# Substitutions in a minibinder against BioD

The target is ATP-dependent dethiobiotin synthetase BioD from *Mannheimia succiniciproducens*.

Target sequence: MSVFFVTGTDTSVGKTIVSRAIIQAMQNAGIQIVGYKPLACGQDDPVYTDVQESGQTDYDNMDNRDVLVLQDSTNEEVSYQDINSYTFAHTMPMLSQEGKHIDINKINTDLKRLSSRYQSVLVEGSFGWLTPINQDYTFASWAAEHKMPVVLVVGIKEGCMNHALLTVQSIEQMGLPLLGWVANRINPMLGHYAEIIEDLSKRIKAPLLGKIPYMHKPETQELGHYITDIDRLSYMKTEILK

Starting binder sequence: SLIAQIDRELQHDIIYRREHGYEFERLVESNLDTVKVNGLAEFVDEARQAVRDSGTTDAERAMQIVLRVIQ

Here is the predicted structure of the unmutated complex.
């Protein structure tokens, strides 16, 4: 049984697309895996080609696109409620009246249930590494309490080298293993794509697990072949706090 | 195959450029970045020159030129 945390360098870097790729890669290797998004907010990942249309038409129905993509990415039969503890229509629930009631105990209970049923659980954060969940927790502090190893998604965009190095430093300072990182080409018109990846590979001590090219409708694609070294993700044992 | 994968990546670059209004020259450099990141950096200078020599400003024609160079 393994639990690992997927974080990103910024909002809108393609965490869910990378999560889909990882889930598919691990399933292709015969590993029973589900994705879990404990807190889903507004539009977390605009790399979907139709995100604005979906998000605008479905807010009153409250289904979050990232959760739906995680649900679609696994071979396991899971409901929306099995893999998501809280869904909010807007992007700053921790600043709202309803967000003050985000209960870490519910999140911990939901995670424990998934980790008892499946060989691996990929836990996807919202926004960035230090994003608050509630008054008491950030995603970073919650992941550290569970001693979750981390995978970092780097969306290749202006400023991404700074964001990546700051995030890596924070993960290391919290004493968590960084299992690897994935480069996601979210803007193909940004120059120096190859050089950015090469330079980050020299600076980040964890391996590059994959490079996902820009593509149309990535949430519907078979992405598993872009991910390498999945053995690191499946052999790391994780104890979930009771 | 690698060439088929690059073909798909270049086609997606064209869609992105059209949707966001980038200039043709930026698209050509994006295509060349795709070639480089897929391990074919030795063809980049030749591909750039072949697109320039053609005189085209048509995205799909430029893509076909790049694909011919790297085959």
């Amino acid at each position: 049984m393994s639990v690992f945390f997927v974080t990103g360098t910024d909002t809108s870097v393609g965490k869910t697309i990378v999560s889909r790729a990882i889930i598919q890669a691990m399933q292709n290797a015969g590993i029973q895996i589900v994705g879990y998004k404990p807190l889903a907010c507004g539009q977390d990942d605009p790399v979907y080609t139709d995100v604005q249309e979906s998000g605008q038409t479905d807010y009153d129905n409250m289904d979050n696109r990232d959760v739906l993509v995680l649900q679609d990415s696994t071979n396991e039969e899971v409901s929306y409620q099995d893999i998501n503890s809280y869904t909010f229509a807007h992007t700053m629930p921790m600043l709202s009246q309803e967000g003050k009631h985000i209960d870490i105990n519910k999140i911990n209970t939901d995670l424990k249930r998934l980790s008892s049923r499946y060989q691996s659980v990929l836990v996807e954060g919202s926004f960035g590494w230090l994003t608050p969940i509630n008054q008491d927790y950030t995603f970073a502090s919650w992941a550290a309490e569970h001693k979750m190893p981390v995978v970092l998604v780097v969306g290749i965009k202006e400023g991404c080298m700074n964001h990546a190095l700051l995030t890596v430093q924070s993960i290391e300072q919290m004493g968590l293993p960084l299992l690897g990182w994935v480069a996601n080409r979210i803007n193909p018109m940004l120059g120096h794509y190859a050089e950015i990846i090469e330079d980050l590979s020299k600076r980040i001590k964890a391996p590059l697990l994959g490079k996902i090219p820009y593509m149309h409708k990535p949430e519907t694609q078979e992405l598993g072949h872009y991910i390498t070294d999945i053995d690191r993700l499946s052999y790391m044992k994780t104890e979930i706090l009771k | 195959s690698l060439i088929a994968q690059i073909d798909r990546e270049l086609q997606h670059d064209i869609i992105y450029r059209r949707e966001h209004g980038y200039e043709f020259e930026r698209l050509v450099e994006s295509n060349l970045d795709t070639v480089k990141v897929n391990g074919l950096a030795e063809f980049v200078d030749e591909a750039r020159q072949a697109v320039r020599d053609s005189g085209t400003t048509d995205a799909e024609r430029a893509m076909q030129i790049v694909l011919r160079v790297i085959q």

All structures and binding changes here are computed predictions, not measurements.

## Round 1: p.Gln5Ile and p.Ser30Ile

Is the binder with p.Gln5Ile and p.Ser30Ile predicted to bind more strongly?

No, it is predicted to bind far more weakly, so the starting design remains the running best. Binder Gln5 only grazes target Tyr226, but Ser30, in helix 2, rests against target Met189 and hydrogen-bonds with target Arg185 and the Pro188 backbone. The variant cannot be placed reliably. Isoleucine's bulk and lack of a hydroxyl may not suit position 30, though neither substitution is tested alone.

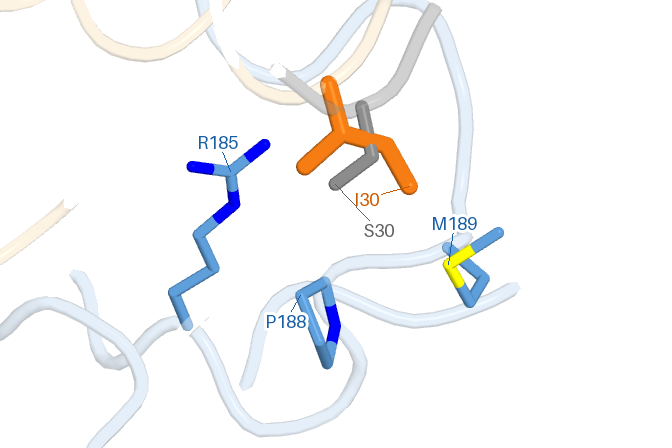
The p.Ser30Ile site, with the old side chain gray, the new one orange, and target Arg185, Pro188 and Met189 blue. Each close-up shows one of several predicted models, with close polar atoms joined by dashes; only those that persist from model to model count as bonds in the text.

## Round 2: p.Phe43Tyr

Is predicted binding increased, decreased or unchanged by p.Phe43Tyr?

Probably decreased, and the running best stays. Neither ring, in helix 3, keeps contact with the target. Elsewhere, binder Asp13 gains a salt bridge to target Arg185, and binder Asp33 a hydrogen bond to the target's Tyr193 backbone. These gains do not explain the result.

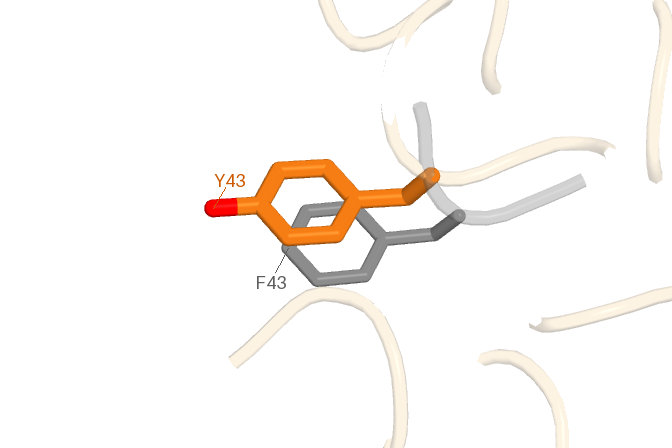
The p.Phe43Tyr site, with no target residue near enough to draw.

## Round 3: p.Arg26Gln

Which label fits the prediction for p.Arg26Gln: beneficial, detrimental or neutral?

Detrimental, so arginine stays. Binder Arg26, in helix 2, lies against target Met189 and hydrogen-bonds to its backbone. The shorter, uncharged glutamine may be unable to do both, but the variant's placement is too uncertain to tell.

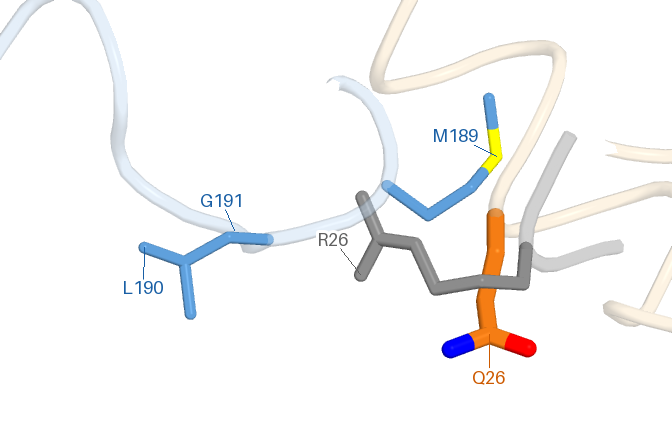
The p.Arg26Gln site with target Met189, Leu190 and Gly191.

## Round 4: p.Glu25Asp

Is modelled binding gained or reduced with p.Glu25Asp?

Neither; it is about the same, and the substitution is not kept. This helix 2 side chain shortens, keeps its charge and has no lasting target contact in either form. Binder Leu27 settles against target Met189 without evident benefit.

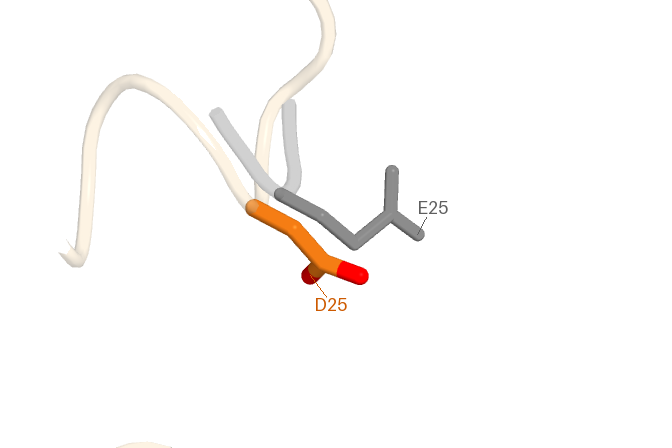
The p.Glu25Asp site, with no target residue in drawing range.

## Round 5: p.Asp13Thr and p.Thr34Val

Where does the variant with p.Asp13Thr and p.Thr34Val stand in predicted binding?

About level with the running best, which stays. Binder position 13, in helix 1, only brushes the target either way. In helix 2, valine cannot make Thr34's hydrogen bond to target Arg185. New hydrogen bonds from binder Ser30 to that arginine and from binder Glu9 to target Tyr226 may compensate.

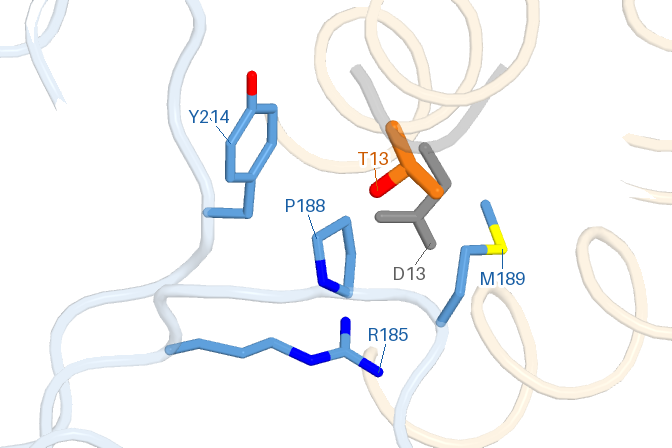
The p.Asp13Thr site with target Arg185, Pro188, Met189 and Tyr214.

## Round 6: p.Asp13Gln and p.Glu60Asp

Is the variant with p.Asp13Gln and p.Glu60Asp predicted to bind more strongly?

Yes, it is, and both carry forward in the new running best. Binder Gln13 grazes target Pro188 and Met189, as aspartate does, and just reaches target Arg185. Binder Leu27 also comes to rest on Met189, while position 60, in helix 4, makes no steady contact either way. The longer, neutral amide may suit this target loop, but neither substitution can be credited alone.

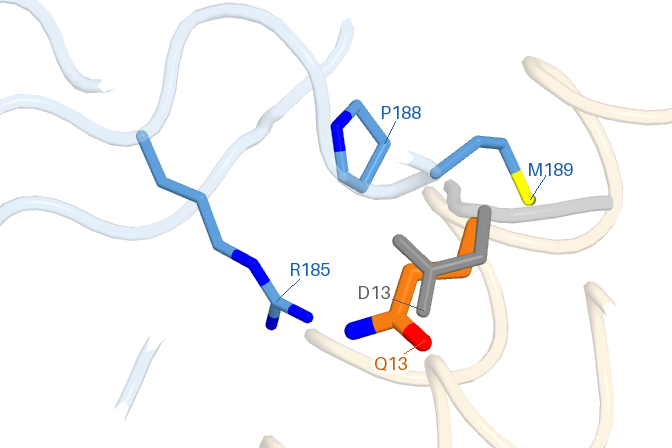
The p.Asp13Gln site with target Arg185, Pro188 and Met189.

## Round 7: p.Arg26Val and p.Thr34Glu

Do p.Arg26Val and p.Thr34Glu leave computed binding increased, decreased or unchanged?

Greatly decreased, and both are dropped. In the running best, Arg26 hydrogen-bonds to the target's Met189 backbone and Thr34 to target Arg185; the variant has no dependable placement. Valine lacks arginine's reach and polar tip, so harm at position 26 would fit round 3, though Glu34 may contribute.

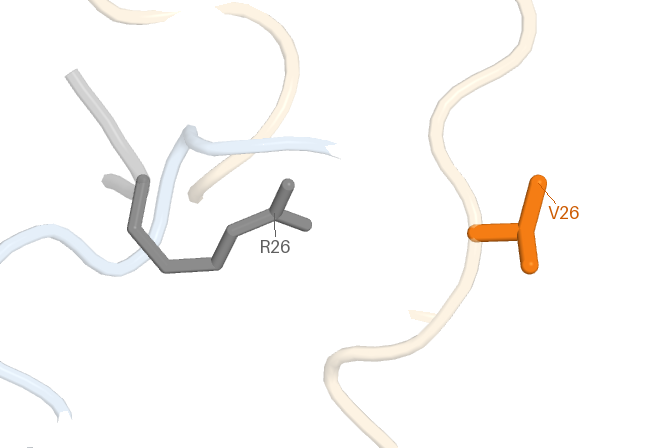
The p.Arg26Val site, with the old binder laid onto the new pose and no target residue near enough to draw.

## Round 8: p.His12Phe and p.Val37Met

Are p.His12Phe and p.Val37Met together predicted to be beneficial, detrimental or neutral?

Detrimental, so neither is kept. In helix 1, Phe12 still lies against target Tyr214, Met215 and His216, but its nonpolar ring loses histidine's hydrogen bond to the His216 backbone. In helix 2, Met37 adds contact with target Ile197 but loses the backbone hydrogen bond to target Lys211. Binder Lys36 also loses its salt bridge to target Glu195. Extra nonpolar contact apparently does not repay these losses.

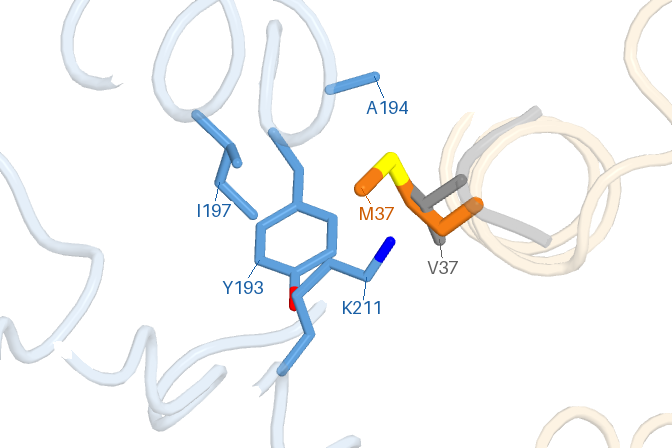
The p.Val37Met site with target Tyr193, Ala194, Ile197 and Lys211.

## Round 9: p.Leu27Ile and p.Thr34Glu

Is predicted binding gained or reduced with p.Leu27Ile and p.Thr34Glu?

Probably reduced, and the running best stays. Binder position 34 trades its hydrogen bond with target Arg185 for a salt bridge, and binder Asp33 gains one there too. However, Ile27 only skims target Met189, binder Arg26 no longer lies against it, and binder Tyr16 loses packing with target Asn187. The looser fit may outweigh the charge pairing.

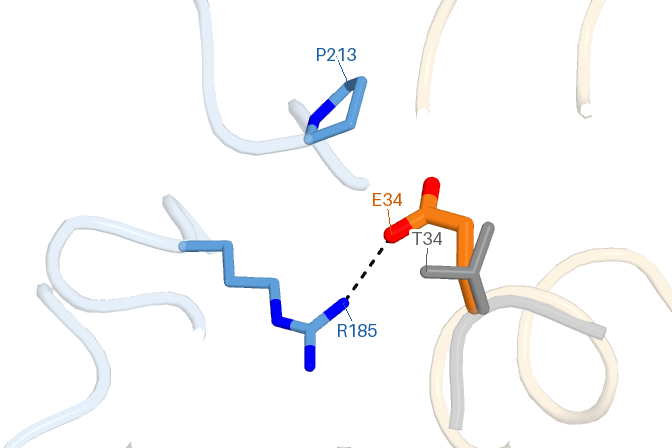
The p.Thr34Glu site with target Arg185 and Pro213.

## Round 10: p.Met63Arg

Where does p.Met63Arg stand relative to the running best in modelled binding?

Far behind, so methionine stays. Binder Met63, in helix 4, has no sustained target contact, yet the variant cannot be positioned with confidence. The contacts do not explain this; a charge here might disturb the binder's own fold.

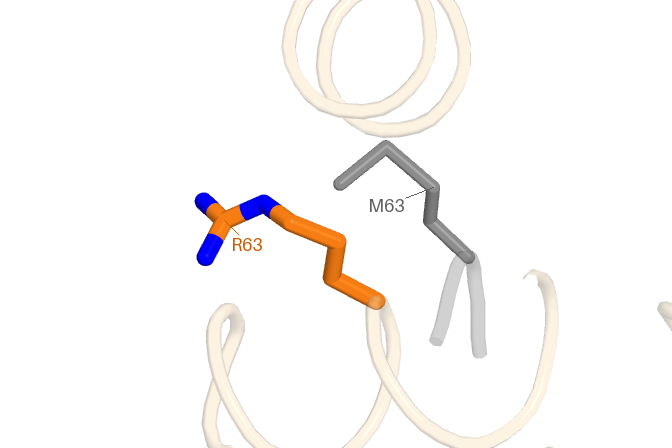
The p.Met63Arg site, with the old binder overlaid on the new pose and no target residue in drawing range.

## Round 11: p.His12Ile and p.Asp33Met

Is the variant with p.His12Ile and p.Asp33Met expected to bind more strongly?

No, it is expected to bind far more weakly and is set aside. No reliable complex emerges. Binder Asp33 sits against target Tyr193 and near target Glu195, so methionine might ease charge repulsion. Isoleucine, however, cannot reproduce His12's side-chain hydrogen bonding to the target's His216 backbone. That echoes round 8, but either substitution could be responsible.

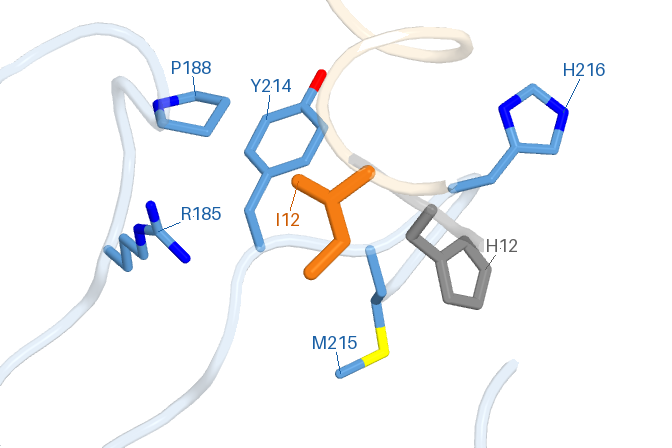
The p.His12Ile site with target Arg185, Pro188, Tyr214, Met215 and His216.

## Round 12: p.Gln13Thr and p.Arg17Phe

Is predicted binding increased, decreased or unchanged with p.Gln13Thr and p.Arg17Phe?

Sharply decreased, and neither carries forward. In helix 1 of the running best, Arg17 leans on target Met189 and Gln13 brushes the same loop. The variant's placement is too uncertain for contacts to explain the drop. Thr13 is tolerated in round 5, so the combination may be at fault.

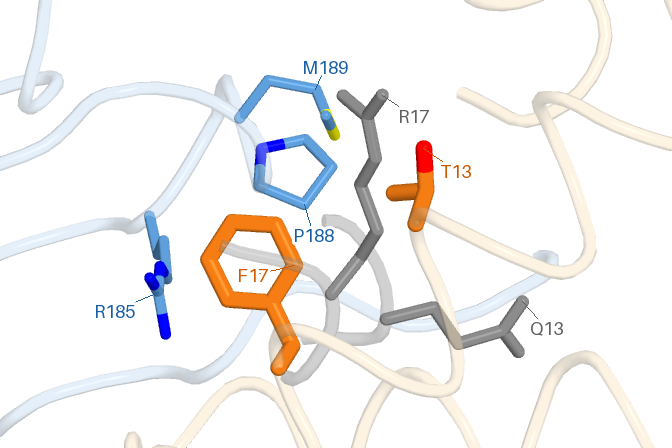
The p.Arg17Phe and p.Gln13Thr sites with target Arg185, Pro188 and Met189, the old binder laid onto the new pose.

## Round 13: p.Arg17Phe and p.Phe43Tyr

Which label fits the prediction for p.Arg17Phe with p.Phe43Tyr: beneficial, detrimental or neutral?

Beneficial, and both join the running best. Binder Phe17 touches target Met189 more lightly than arginine does, and position 43 still has no regular target contact. Binder Glu9 gains a hydrogen bond to target Tyr226, but this also appears without benefit in rounds 5 and 9, so contacts explain little. Given rounds 2 and 12, these substitutions seem to depend on the surrounding sequence.

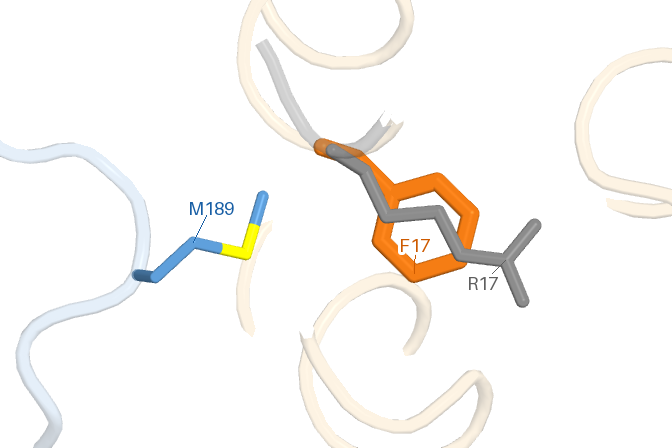
The p.Arg17Phe site with target Met189.

## Round 14: p.Ile15His

Is computed binding gained or reduced with p.Ile15His?

Reduced, so isoleucine stays. Both side chains lie against target His216 from helix 1, and histidine adds a hydrogen bond to it. However, binder Glu9 and Arg26 lose their hydrogen bonds to target Tyr226 and Met189, respectively, and binder Gln13 eases away from target Pro188. Accommodating the new bond may shift the binder unfavorably.

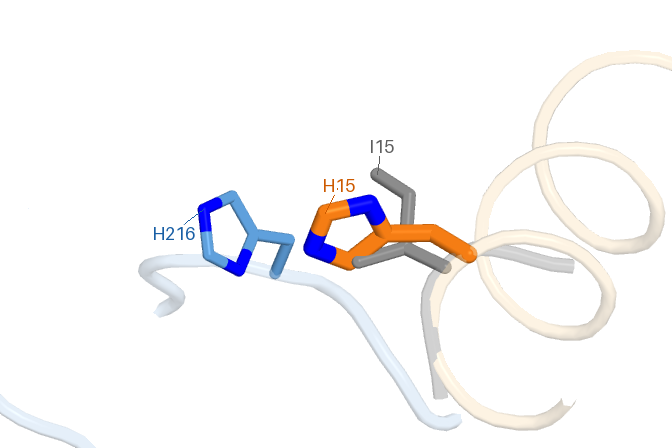
The p.Ile15His site with target His216.

## Round 15: p.Ser30Met and p.Asp33Met

Where do p.Ser30Met and p.Asp33Met put the binder in predicted binding?

Far behind the running best, which stays. The variant finds no convincing placement. Long nonpolar side chains replace binder Ser30, which hydrogen-bonds to the target's Pro188 backbone, and binder Asp33, which meets target Tyr193. Crowding at position 30 would fit round 1, but Met33 also features in round 11, so the cause is unresolved.

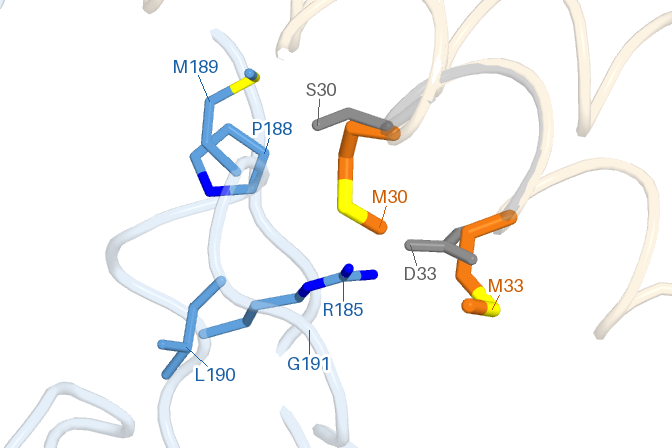
The p.Ser30Met and p.Asp33Met sites with target Arg185 and Pro188 through Gly191, the old binder overlaid on the new pose.

## Round 16: p.Leu27Val

Is the p.Leu27Val variant predicted to bind more strongly?

Yes, and it becomes the running best. The smaller valine, in helix 2, gives up leucine's contact with target Met189, and binder Tyr22 and Ser30 also stop resting on that residue. Meanwhile, binder Gln13 gains a hydrogen bond to target Arg185, and binder Phe17 settles against target Pro188. Trimming the side chain, which isoleucine in round 9 does not do, may let this loop sit better against helix 1.

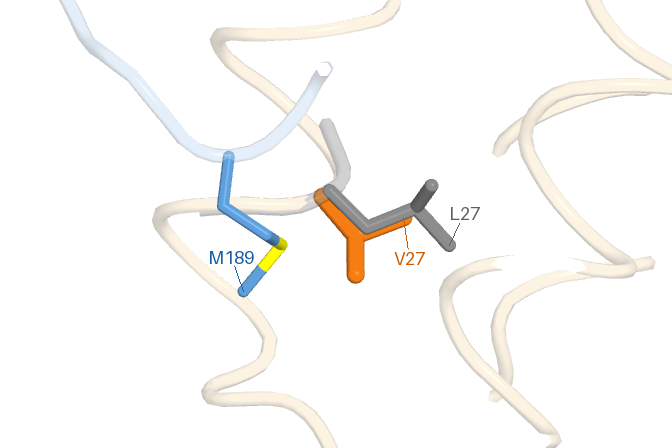
The p.Leu27Val site with target Met189.

## The overall best design

The round 16 design carries p.Asp13Gln, p.Arg17Phe, p.Leu27Val, p.Phe43Tyr and p.Glu60Asp. It is predicted to bind far better than the start, with a confidently modelled interface.

Final binder sequence: SLIAQIDRELQHQIIYFREHGYEFERVVESNLDTVKVNGLAEYVDEARQAVRDSGTTDADRAMQIVLRVIQ

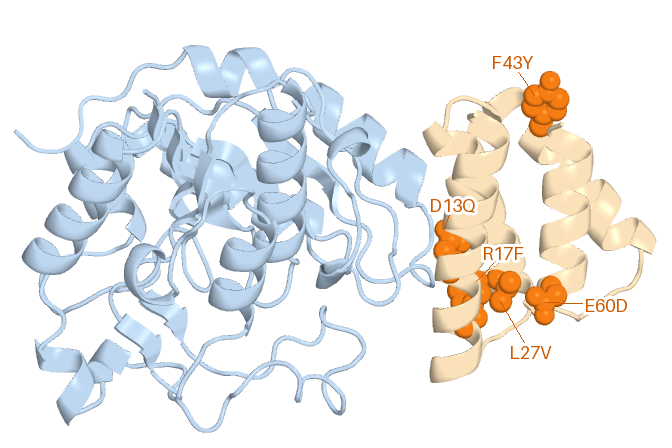
The whole final complex, with the target pale blue, the binder pale orange and side chains that differ from the start as orange spheres.

## What does BioD want from a binder?

The predictions favor two helices combining hydrogen bonds with close packing, largely against target loops. In helix 1, they favor a polar ring at His12 and nonpolar Ile15 beside target His216, an amide at Gln13 for target Arg185, and aromatic Tyr16 and Phe17 over target Pro188 and Met189. Phe17 is favored only alongside Gln13 and Tyr43. Binder Glu9 adds a hydrogen bond to target Tyr226.

In helix 2, they favor long Arg26 against target Met189, compact Val27, and small hydroxyl-bearing Ser30 and Thr34 with acidic Asp33 around target Arg185. Binder Lys36 pairs with target Glu195, while Val37 fits against target Tyr193 and Ala194.

The predictions disfavor shortening binder Arg26, histidine at position 15 and arginine at position 63. Paired substitutions also warn against bulk at position 30 and nonpolar replacements for His12 or Asp33. An added hydrogen bond or salt bridge is best judged by what the rest of the interface loses.